Mutational study of a minibinder against a Purpureocillium protein

The target was a nucleoside 2-deoxyribosyltransferase domain-containing protein from Purpureocillium.

Target sequence: MAATHQGAAAVYLAPQRPPANSSRPYIFLAGTTTQATRTPGDDDWRQRLIATTLRRHPVTVLNPHRADWDATWREDYADARWAEQVEWELDMQERADLVVVYLGPATDAPVSLLELGLAAGGGKRVVVCADGAYRKRGNVEAVCRRYDDGLVVLVATEGELGVAVEAAVEEMMRMVT

Starting binder sequence: MDEETLRKELRKLMREDRYLFNLLIKAIINQAAFRKGDPRLAGMTEEKFERMKKKYREEIKTVYAEIIKLEMILEAM

The predicted pose of the binder on its target:
């Protein structure tokens, strides 16, 4: 399926992959997911970030949301649907120029914590928001403090996340020229 | 230089790039807070923020150019 354009941004939903000539930077949206209870287009943090920030920029957005996700899938490689999703996520994170991690209060988001660790440990540019109500906020803060001299921008609110992401995108686009 | 040595150098440059990039983004965020009167930043000035951003951008440009060169070499191997 081709990209969904939202303003200037080209948004790719899992399992769709951007062609090799897609506009950089590539922005991966890791974090809290409510897909099991809502359809694409519901008000959520990814849609808010795209609508308020990313749409102003000709970037490629990698959104792990998948409309056909089903909570009854086996979560291992015996289920080809799950395997397709996980491989897409790993590949897109690896190709991303920026990994955005939002940790809101809705879930514990254990996979998002793994993704934060992989991105931070792998030398990726990372912006993390841990909402004040996020249950594991203290652990995220501790990890980010450890890496602060090396590597991770941590913000506390969704509004601050938008500011940090826009600054990061603008600077990455400046680097291309 | 063999592939493993190139990949080790690439990882080092990527960590350096990220460090500089984070300093730049933090400076941008802090400058915005400074303009709004954040008392934690009362010792700063607009000139100091602009000088920091210029320094980091120049350093990032150099490091990022080297990253691109190494990636092209690795792709050709």
């Amino acid at each position: 399926m081709a990209a969904t354009h939202q303003g200037a941004a080209a948004v790719y939903l899992a399992p769709q992959r951007p062609p090799a000539n897609s506009s950089r930077p590539y922005i991966f949206l890791a974090g809290t997911t409510t897909q099991a209870t809502r359809t694409p287009g519901d008000d959520d943090w990814r849609q808010r970030l795209i609508a308020t920030t990313l749409r102003r920029h000709p970037v490629t957005v990698l959104n792990p949301h998948r409309a056909d996700w089903d909570a009854t899938w086996r979560e291992d490689y015996a289920d080809a649907r799950w395997a397709e999703q996980v491989e897409w996520e790993l590949d897109m994170q690896e190709r991303a120029d920026l990994v955005v991690v939002y940790l809101g209060p809705a879930t514990d988001a254990p996979v998002s914590l793994l993704e934060l660790g992989l991105a931070a440990g792998g030398g990726k540019r990372v912006v993390v928001c841990a909402d004040g109500a996020y249950r594991k906020r203290g652990n995220v803060e501790a990890v980010c403090r450890r890496y602060d001299d090396g590597l991770v921008v941590l913000v506390a609110t969704e509004g601050e996340l938008g500011v940090a992401v826009e600054a990061a995108v603008e600077e990455m686009m400046r680097m291309v020229t | 230089m063999d592939e493993e040595t190139l990949r080790k150098e690439l990882r080092k440059l990527m960590r350096e790039d990220r460090y500089l990039f984070n300093l730049l983004i933090k400076a941008i965020i802090n400058q915005a807070a400074f303009r709004k009167g954040d008392p934690r930043l009362a010792g700063m000035t607009e000139e100091k923020f602009e000088r920091m951003k210029k320094k980091y951008r120049e350093e990032i440009k150099t490091v990022y150019a080297e990253i691109i060169k190494l990636e092209m070499i690795l792709e050709a191997m």

All structures and binding outcomes described here were predicted by computation, and none was measured.

The first trial introduced E4K, which was predicted to bind better than the starting design. Position 4, in the binder's first helix, made no lasting contact with the target as either glutamate or lysine. Binder Lys26 came to rest against target Val153, but the contacts did not explain how the distant charge reversal helped. This variant became the template, the best design so far and the basis for the next mutation.

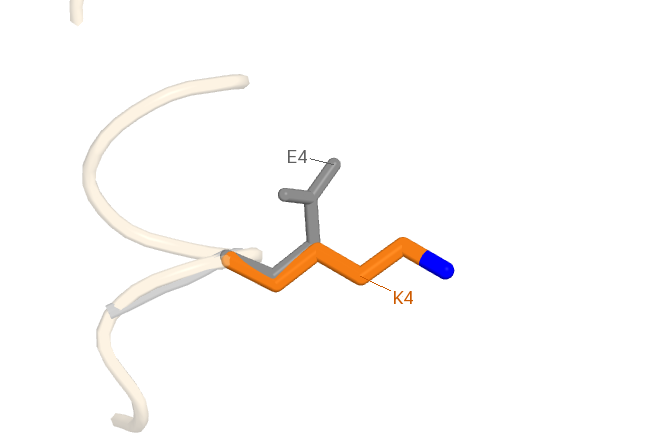
E4K, with the old binder superimposed on the new pose and no target residue near enough to draw; close-ups show old side chains in gray, new ones in orange and target residues in blue. Each close-up shows one of several predicted models, with close polar atoms joined by dashes; a bond that most other predictions lack is treated as absent in the text.

After I29E, the modelled interface was much less stable, and the mutation was discarded. Binder Ile29, in the first helix, had lain against Ala164 on a target helix, whereas the glutamate variant could not be placed reliably. An alanine methyl group offers nothing to compensate a charge, so the cost of stripping water from the carboxylate was a likely cause.

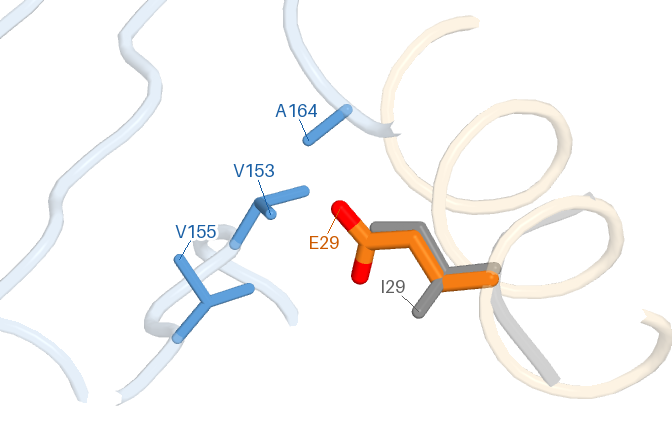
I29E superimposed on the earlier pose, with target Val153, Val155 and Ala164.

In the model, L24Y appeared to leave the binder worse at binding the target. Leu24 of the first helix had touched target Glu171, and tyrosine kept that contact while adding a hydrogen bond to target Arg174. Nearby, binder Phe21 exchanged target Met172 for Val127, and binder Ile25 reached target Ala164. The larger ring may have disturbed its neighbours' packing by more than the hydrogen bond repaid. Leu24 was retained.

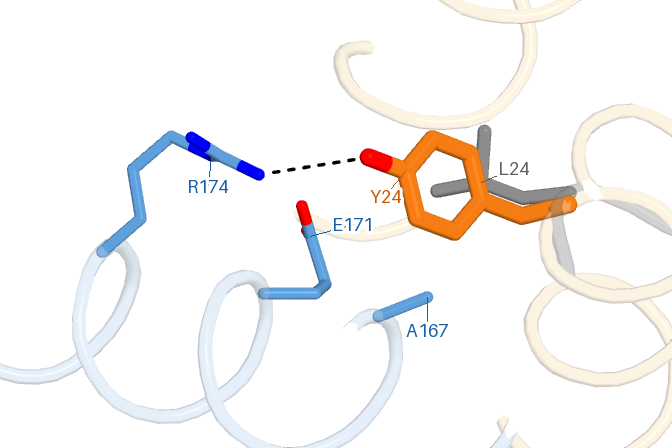
L24Y beside target Ala167, Glu171 and Arg174.

Relative to the template, R57N was expected to bind far worse. Arg57, on the binder's second helix, had formed a salt bridge with target Glu171 and lain against target Arg174 despite their like charges. With asparagine, no dependable binding arrangement emerged. A short, neutral amide presumably lacked both the reach and the charge to pair with the glutamate, and the template kept its arginine.

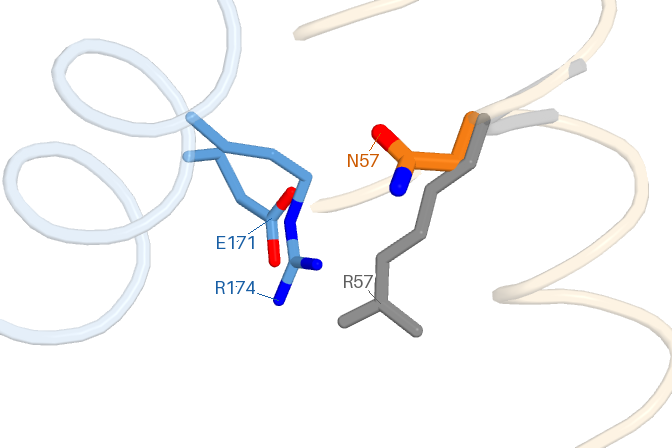
R57N superimposed on the earlier pose, with target Glu171 and Arg174.

The predicted interface after K26Y was plausibly more stable. Lys26 of the first helix had contacted target Leu151 and Val153. Tyrosine stayed on the valine and added a hydrogen bond to the backbone of Leu154 in the same target strand, suggesting that a rigid ring with a polar tip suited a surface offering both a nonpolar side chain and an accessible backbone.

Neighbouring contacts shifted as well. Binder Asn22 gained a hydrogen bond to the backbone of target Gly150 and contact with target Val153, while binder Arg18 settled against target Leu151. Target Asp148 lost its contacts with binder Arg18 and Tyr19, including a salt bridge to the arginine. K26Y joined E4K in the template.

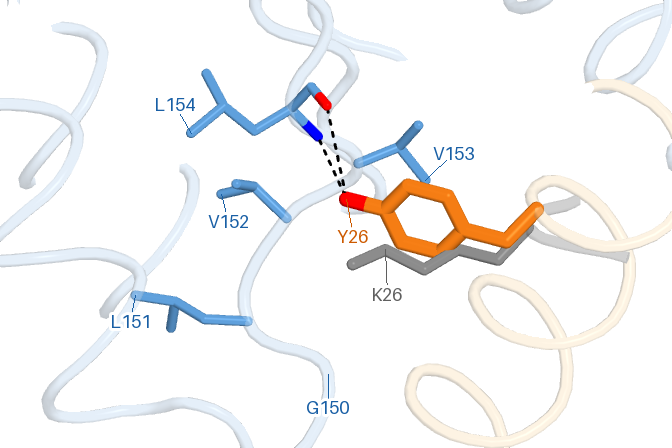
K26Y alongside the target segment from Gly150 to Leu154.

I25F appeared to make the binder much worse at binding in the model, and was not kept. Ile25 of the first helix had nestled between the target's strand, at Val153, and its helix, at Ala164, Ala167 and Ala168. The phenylalanine variant had no well-defined position on the target. The space was probably too shallow for an aromatic ring, which would have held the helices apart.

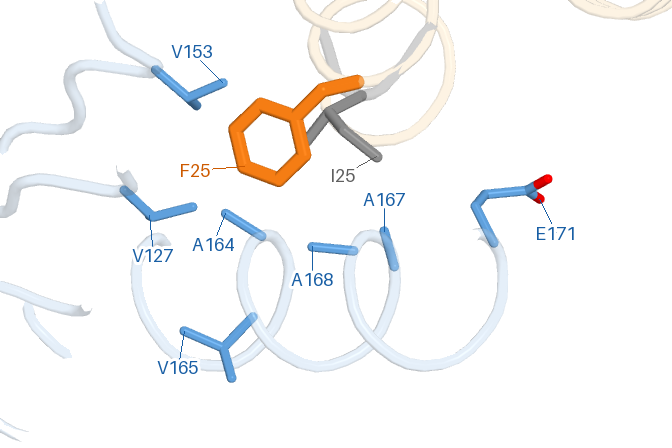
I25F superimposed on the earlier pose, among target residues including Val153, Ala164, Ala167 and Ala168.

Compared with the template, R57K was predicted to bind far worse. Lysine still lay against target Arg174, but the salt bridge that binder Arg57 had made with target Glu171 was gone. Positive charge alone therefore seemed insufficient, and the position probably needed arginine's longer reach and broad, hydrogen-bonding guanidinium group. The template was unchanged.

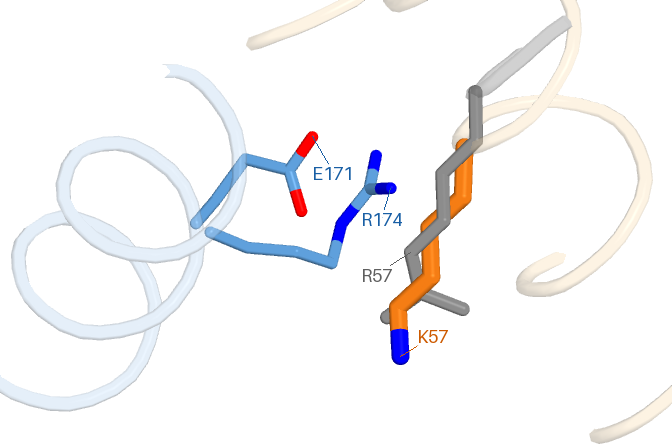
R57K beside target Glu171 and Arg174.

The next trial combined R15P/Y19I/F21R in the first helix, and the computed interface was much less stable. Binder Arg15 had only grazed target Asp149, binder Tyr19 had rested on that same residue, and binder Phe21 had sat among target Arg125, Ala168 and Met172. The variant could not be positioned with confidence and was dropped. Proline could have distorted the helix, and the new arginine would have brought charge to a largely nonpolar site beside a target arginine, but no single mutation could be blamed.

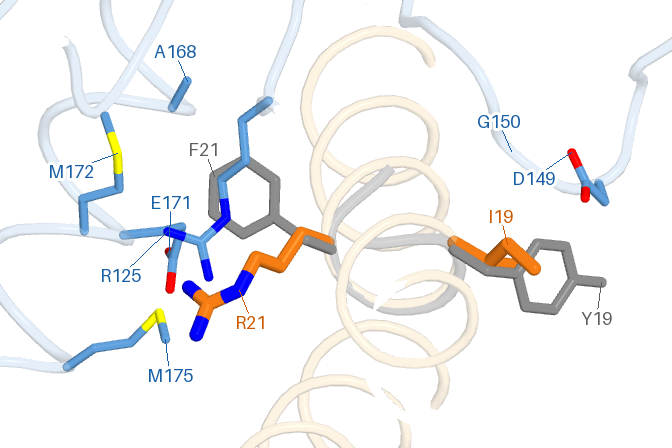
F21R and Y19I superimposed on the earlier pose, with target residues including Arg125, Asp149, Ala168 and Met172.

In the model, R18L/I28F/I29Y, also in the first helix, seemed to leave the binder far poorer at binding. Binder Arg18 had hydrogen-bonded to the target backbone at Ala120, Lys124 and Leu151, while binder Ile28 and Ile29 had covered target Ala167 and Ala164, respectively. No reliable complex was obtained, and the template stood. Crowding of the target helix by the aromatic rings was a plausible cause, though it could not be separated from the change at position 18.

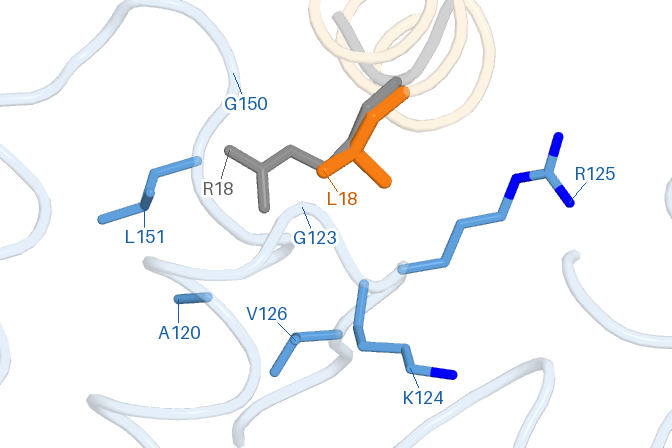
R18L superimposed on the earlier pose, with target residues including Ala120, Lys124, Arg125 and Leu151.

Relative to the template, K4E/Y26K/I28L was predicted to bind worse. Binder position 4 remained without a lasting contact, and the restored Lys26 touched target Leu151 and Val153 but lacked the hydrogen bond to target Leu154. Binder Leu28 met target Glu171, where isoleucine had met target Ala167. Binder Asn22 also lost its hold on target Gly150 and Val153, and binder Arg18 shifted toward target Ala119, Lys124 and Arg125. Undoing both earlier gains could have accounted for the decline, so the effect of I28L remained uncertain. The variant was set aside.

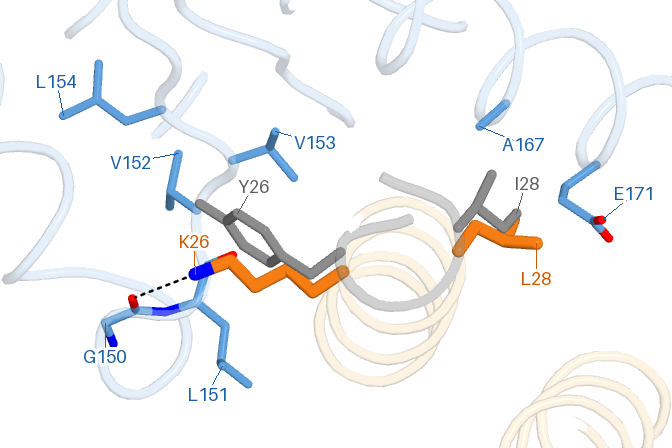
Y26K and I28L, with the target's Gly150 to Leu154 segment, Ala167 and Glu171.

After R18Y/F21W/I25P, the interface was predicted to be far less stable, and the template was kept. These mutations replaced the binder's backbone-binding Arg18, the Phe21 ring next to target Met172, and the Ile25 side chain between the target's strand and helix. The variant's placement was too uncertain to show new contacts. Proline within the first helix was a reasonable suspect because it cannot donate a helical hydrogen bond, although either new ring might also have fitted poorly.

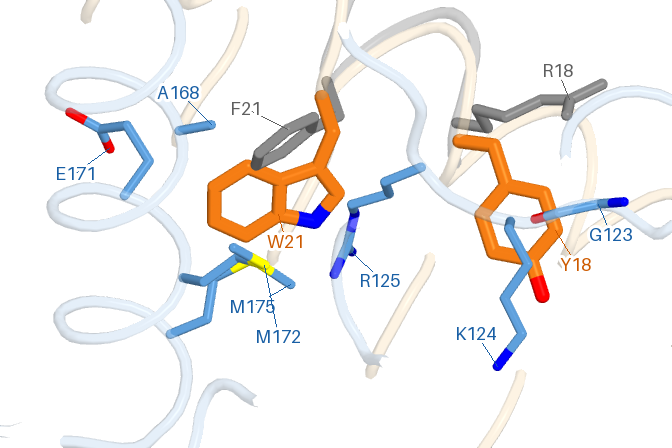
R18Y and F21W superimposed on the earlier pose, with target residues including Lys124, Arg125, Ala168 and Met172.

In the model, D17E/R18I/I29V appeared to leave the binder better at binding the target. Binder Glu17 preserved the salt bridge that aspartate had made with target Arg125. Binder Ile18 gave up arginine's hydrogen bonds to the target backbone and leaned on that same Arg125, while binder Val29 touched target Val163 as well as Ala164. Elsewhere, binder Tyr19 and Asn22 gained contact with target Gly150 and Val152, respectively, and binder Tyr64 left target Met175.

The hydrogen bonds of binder Arg18 were thus dispensable in this setting. An acid beside a branched nonpolar residue may have suited both the charged tip and the aliphatic stem of target Arg125, but the credit could not be assigned to any one mutation. All three entered the template.

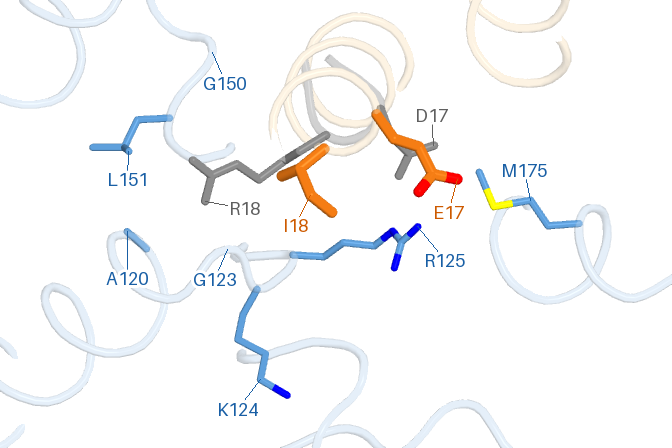
R18I and D17E, with target residues including Gly123, Lys124 and Arg125.

Against this new template, Y19F was predicted to bind about the same. Both rings at binder position 19 rested on Gly150 in a target loop, which suggested that the tyrosine hydroxyl contributed little. Tyr19 was retained.

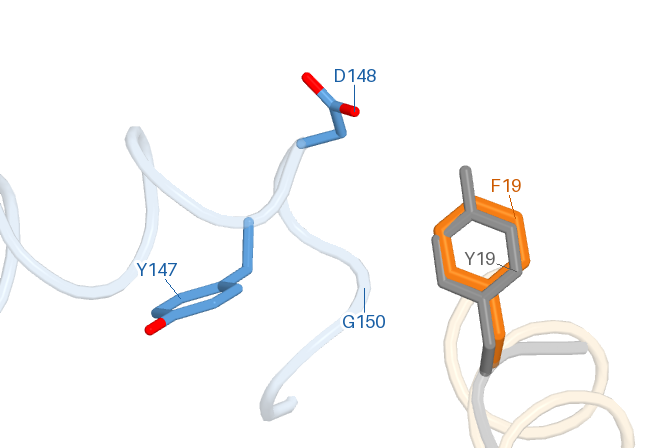
Y19F beside target Tyr147, Asp148 and Gly150.

The modelled interface after N22L was much less stable. Asn22 of the first helix had hydrogen-bonded to the backbone of target Gly150 and Leu151 while touching target Val152 and Val153. The leucine variant found no convincing placement and was rejected. Although similar in size, leucine has no side-chain amide, and it probably left those backbone groups covered but without partners.

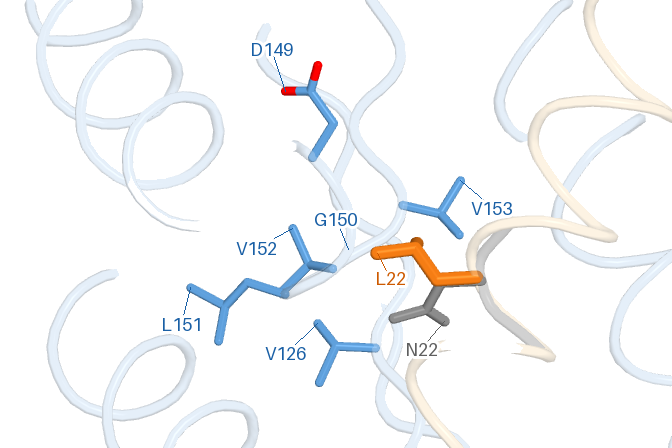
N22L superimposed on the earlier pose, with the target's Val126 and Asp149 to Val153 segment.

E17R/Y19W/L24K appeared to make the modelled binder far worse at binding, and was not adopted. In the template, binder Glu17 had paired with target Arg125, and binder Tyr19 and Leu24 had lain on target Gly150 and Glu171, respectively. No trustworthy arrangement was found for the variant. Turning a salt bridge into a repulsion between arginines offered one explanation, although the larger ring and the added lysine could also have contributed.

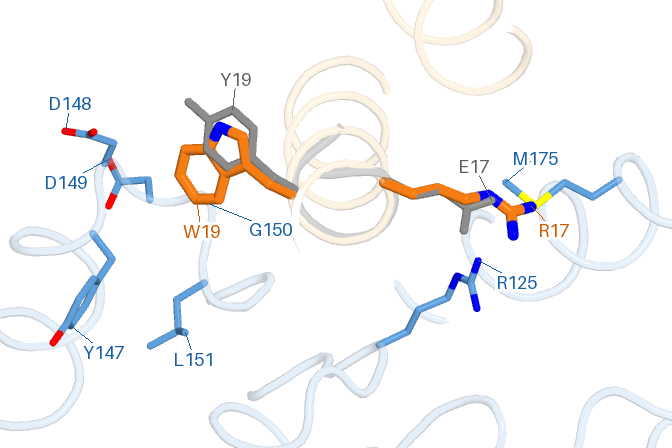
E17R and Y19W superimposed on the earlier pose, with target residues including Arg125, Asp149 and Gly150.

Relative to the template, I18V was expected to bind about equally well. Valine touched target Arg125 as isoleucine had, while binder Arg15 gained a hydrogen bond to the backbone of target Gly121 and binder Ile25 reached target Glu171. These additions brought no evident benefit, and either branched side chain seemed adequate. The template kept Ile18.

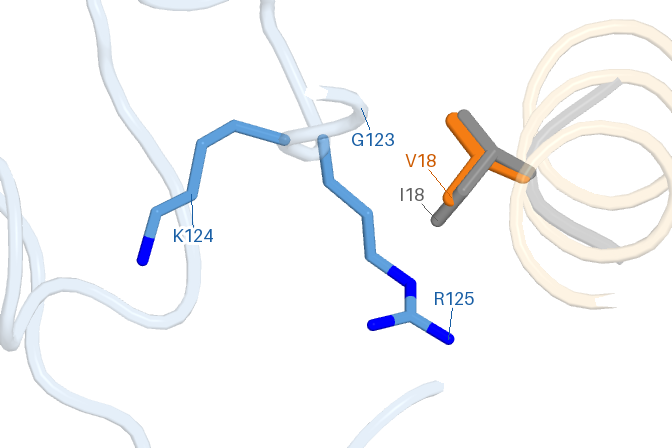
I18V beside target Gly123, Lys124 and Arg125.

After R57Y, the computed interface was far less stable, and the mutation was discarded. Binder Arg57 had still been paired with target Glu171, whereas the tyrosine variant could not be reliably seated. Taken with the asparagine and lysine results, this suggested that the salt bridge mattered and that bulk could not replace it.

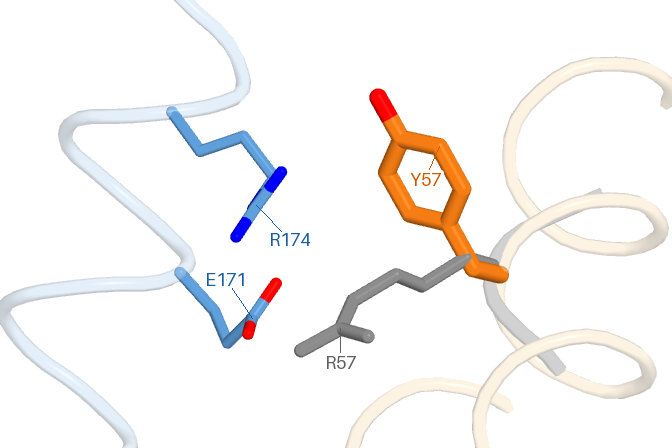
R57Y superimposed on the earlier pose, with target Glu171 and Arg174.

In the model, N22Q appeared to leave the binder much worse at binding the target. Glutamine touched target Gly150, Val152 and Val153, but bonded to the target backbone at Leu151 and Val152, where asparagine had used Gly150 and Leu151. Binder Val29 lost target Val163, while binder Ile60 and Tyr64 met target Met175. The extra methylene may have nudged the binder out of register, though these modest changes did not fully explain so large a decline. Asn22 was retained.

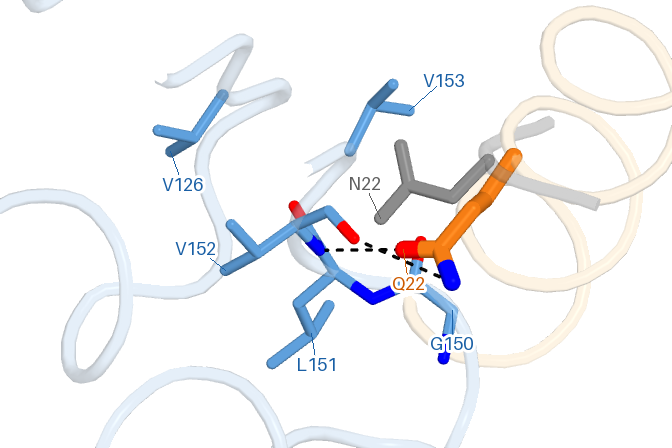
N22Q with the target's Val126 and Gly150 to Val153 segment.

The best design overall carried E4K/D17E/R18I/K26Y/I29V. It was predicted to bind far better than the starting design, and its interface was modelled with confidence.

Final binder sequence: MDEKTLRKELRKLMREEIYLFNLLIYAIVNQAAFRKGDPRLAGMTEEKFERMKKKYREEIKTVYAEIIKLEMILEAM

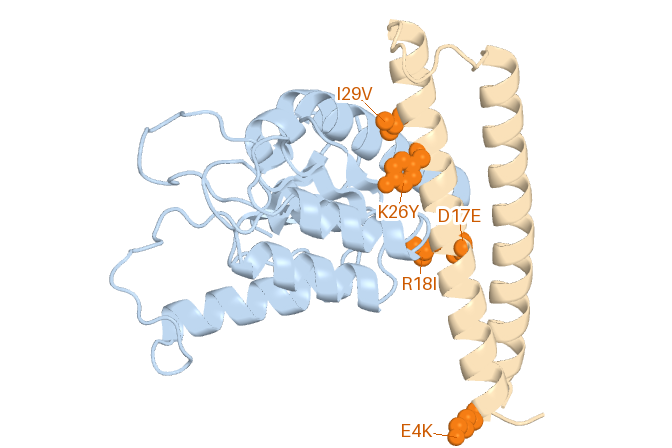
The final complex, with the target in pale blue, the binder in pale orange and side chains that differ from the start as orange spheres.

The predictions favored a binder helix that laid compact aliphatic side chains against the target's alanine-rich helix. Binder Ile25 sat at the centre, flanked by Leu24, Ile28 and Val29, with the Phe21 ring spanning target Arg125, Ala168 and Met172. Along the target's backbone from Gly150 to Leu154, they favored precisely placed hydrogen bonds from asparagine at binder position 22 and tyrosine at 26. Salt bridges completed the interface, with an acid at binder position 17 facing target Arg125 and arginine specifically at 57 facing target Glu171.

There was more latitude at binder position 18, which accepted isoleucine or valine, and at 19, which accepted tyrosine or phenylalanine. Lysine was preferred at 4 for no evident structural reason. The single mutations argued against aromatic rings at 24 or 25, an acid at 29, and even conservative replacement of Asn22 or Arg57. Proline in the first helix, positive charge at 17 or 21, and large rings at 28 or 29 also appeared unfavorable, although these were tested only in combination.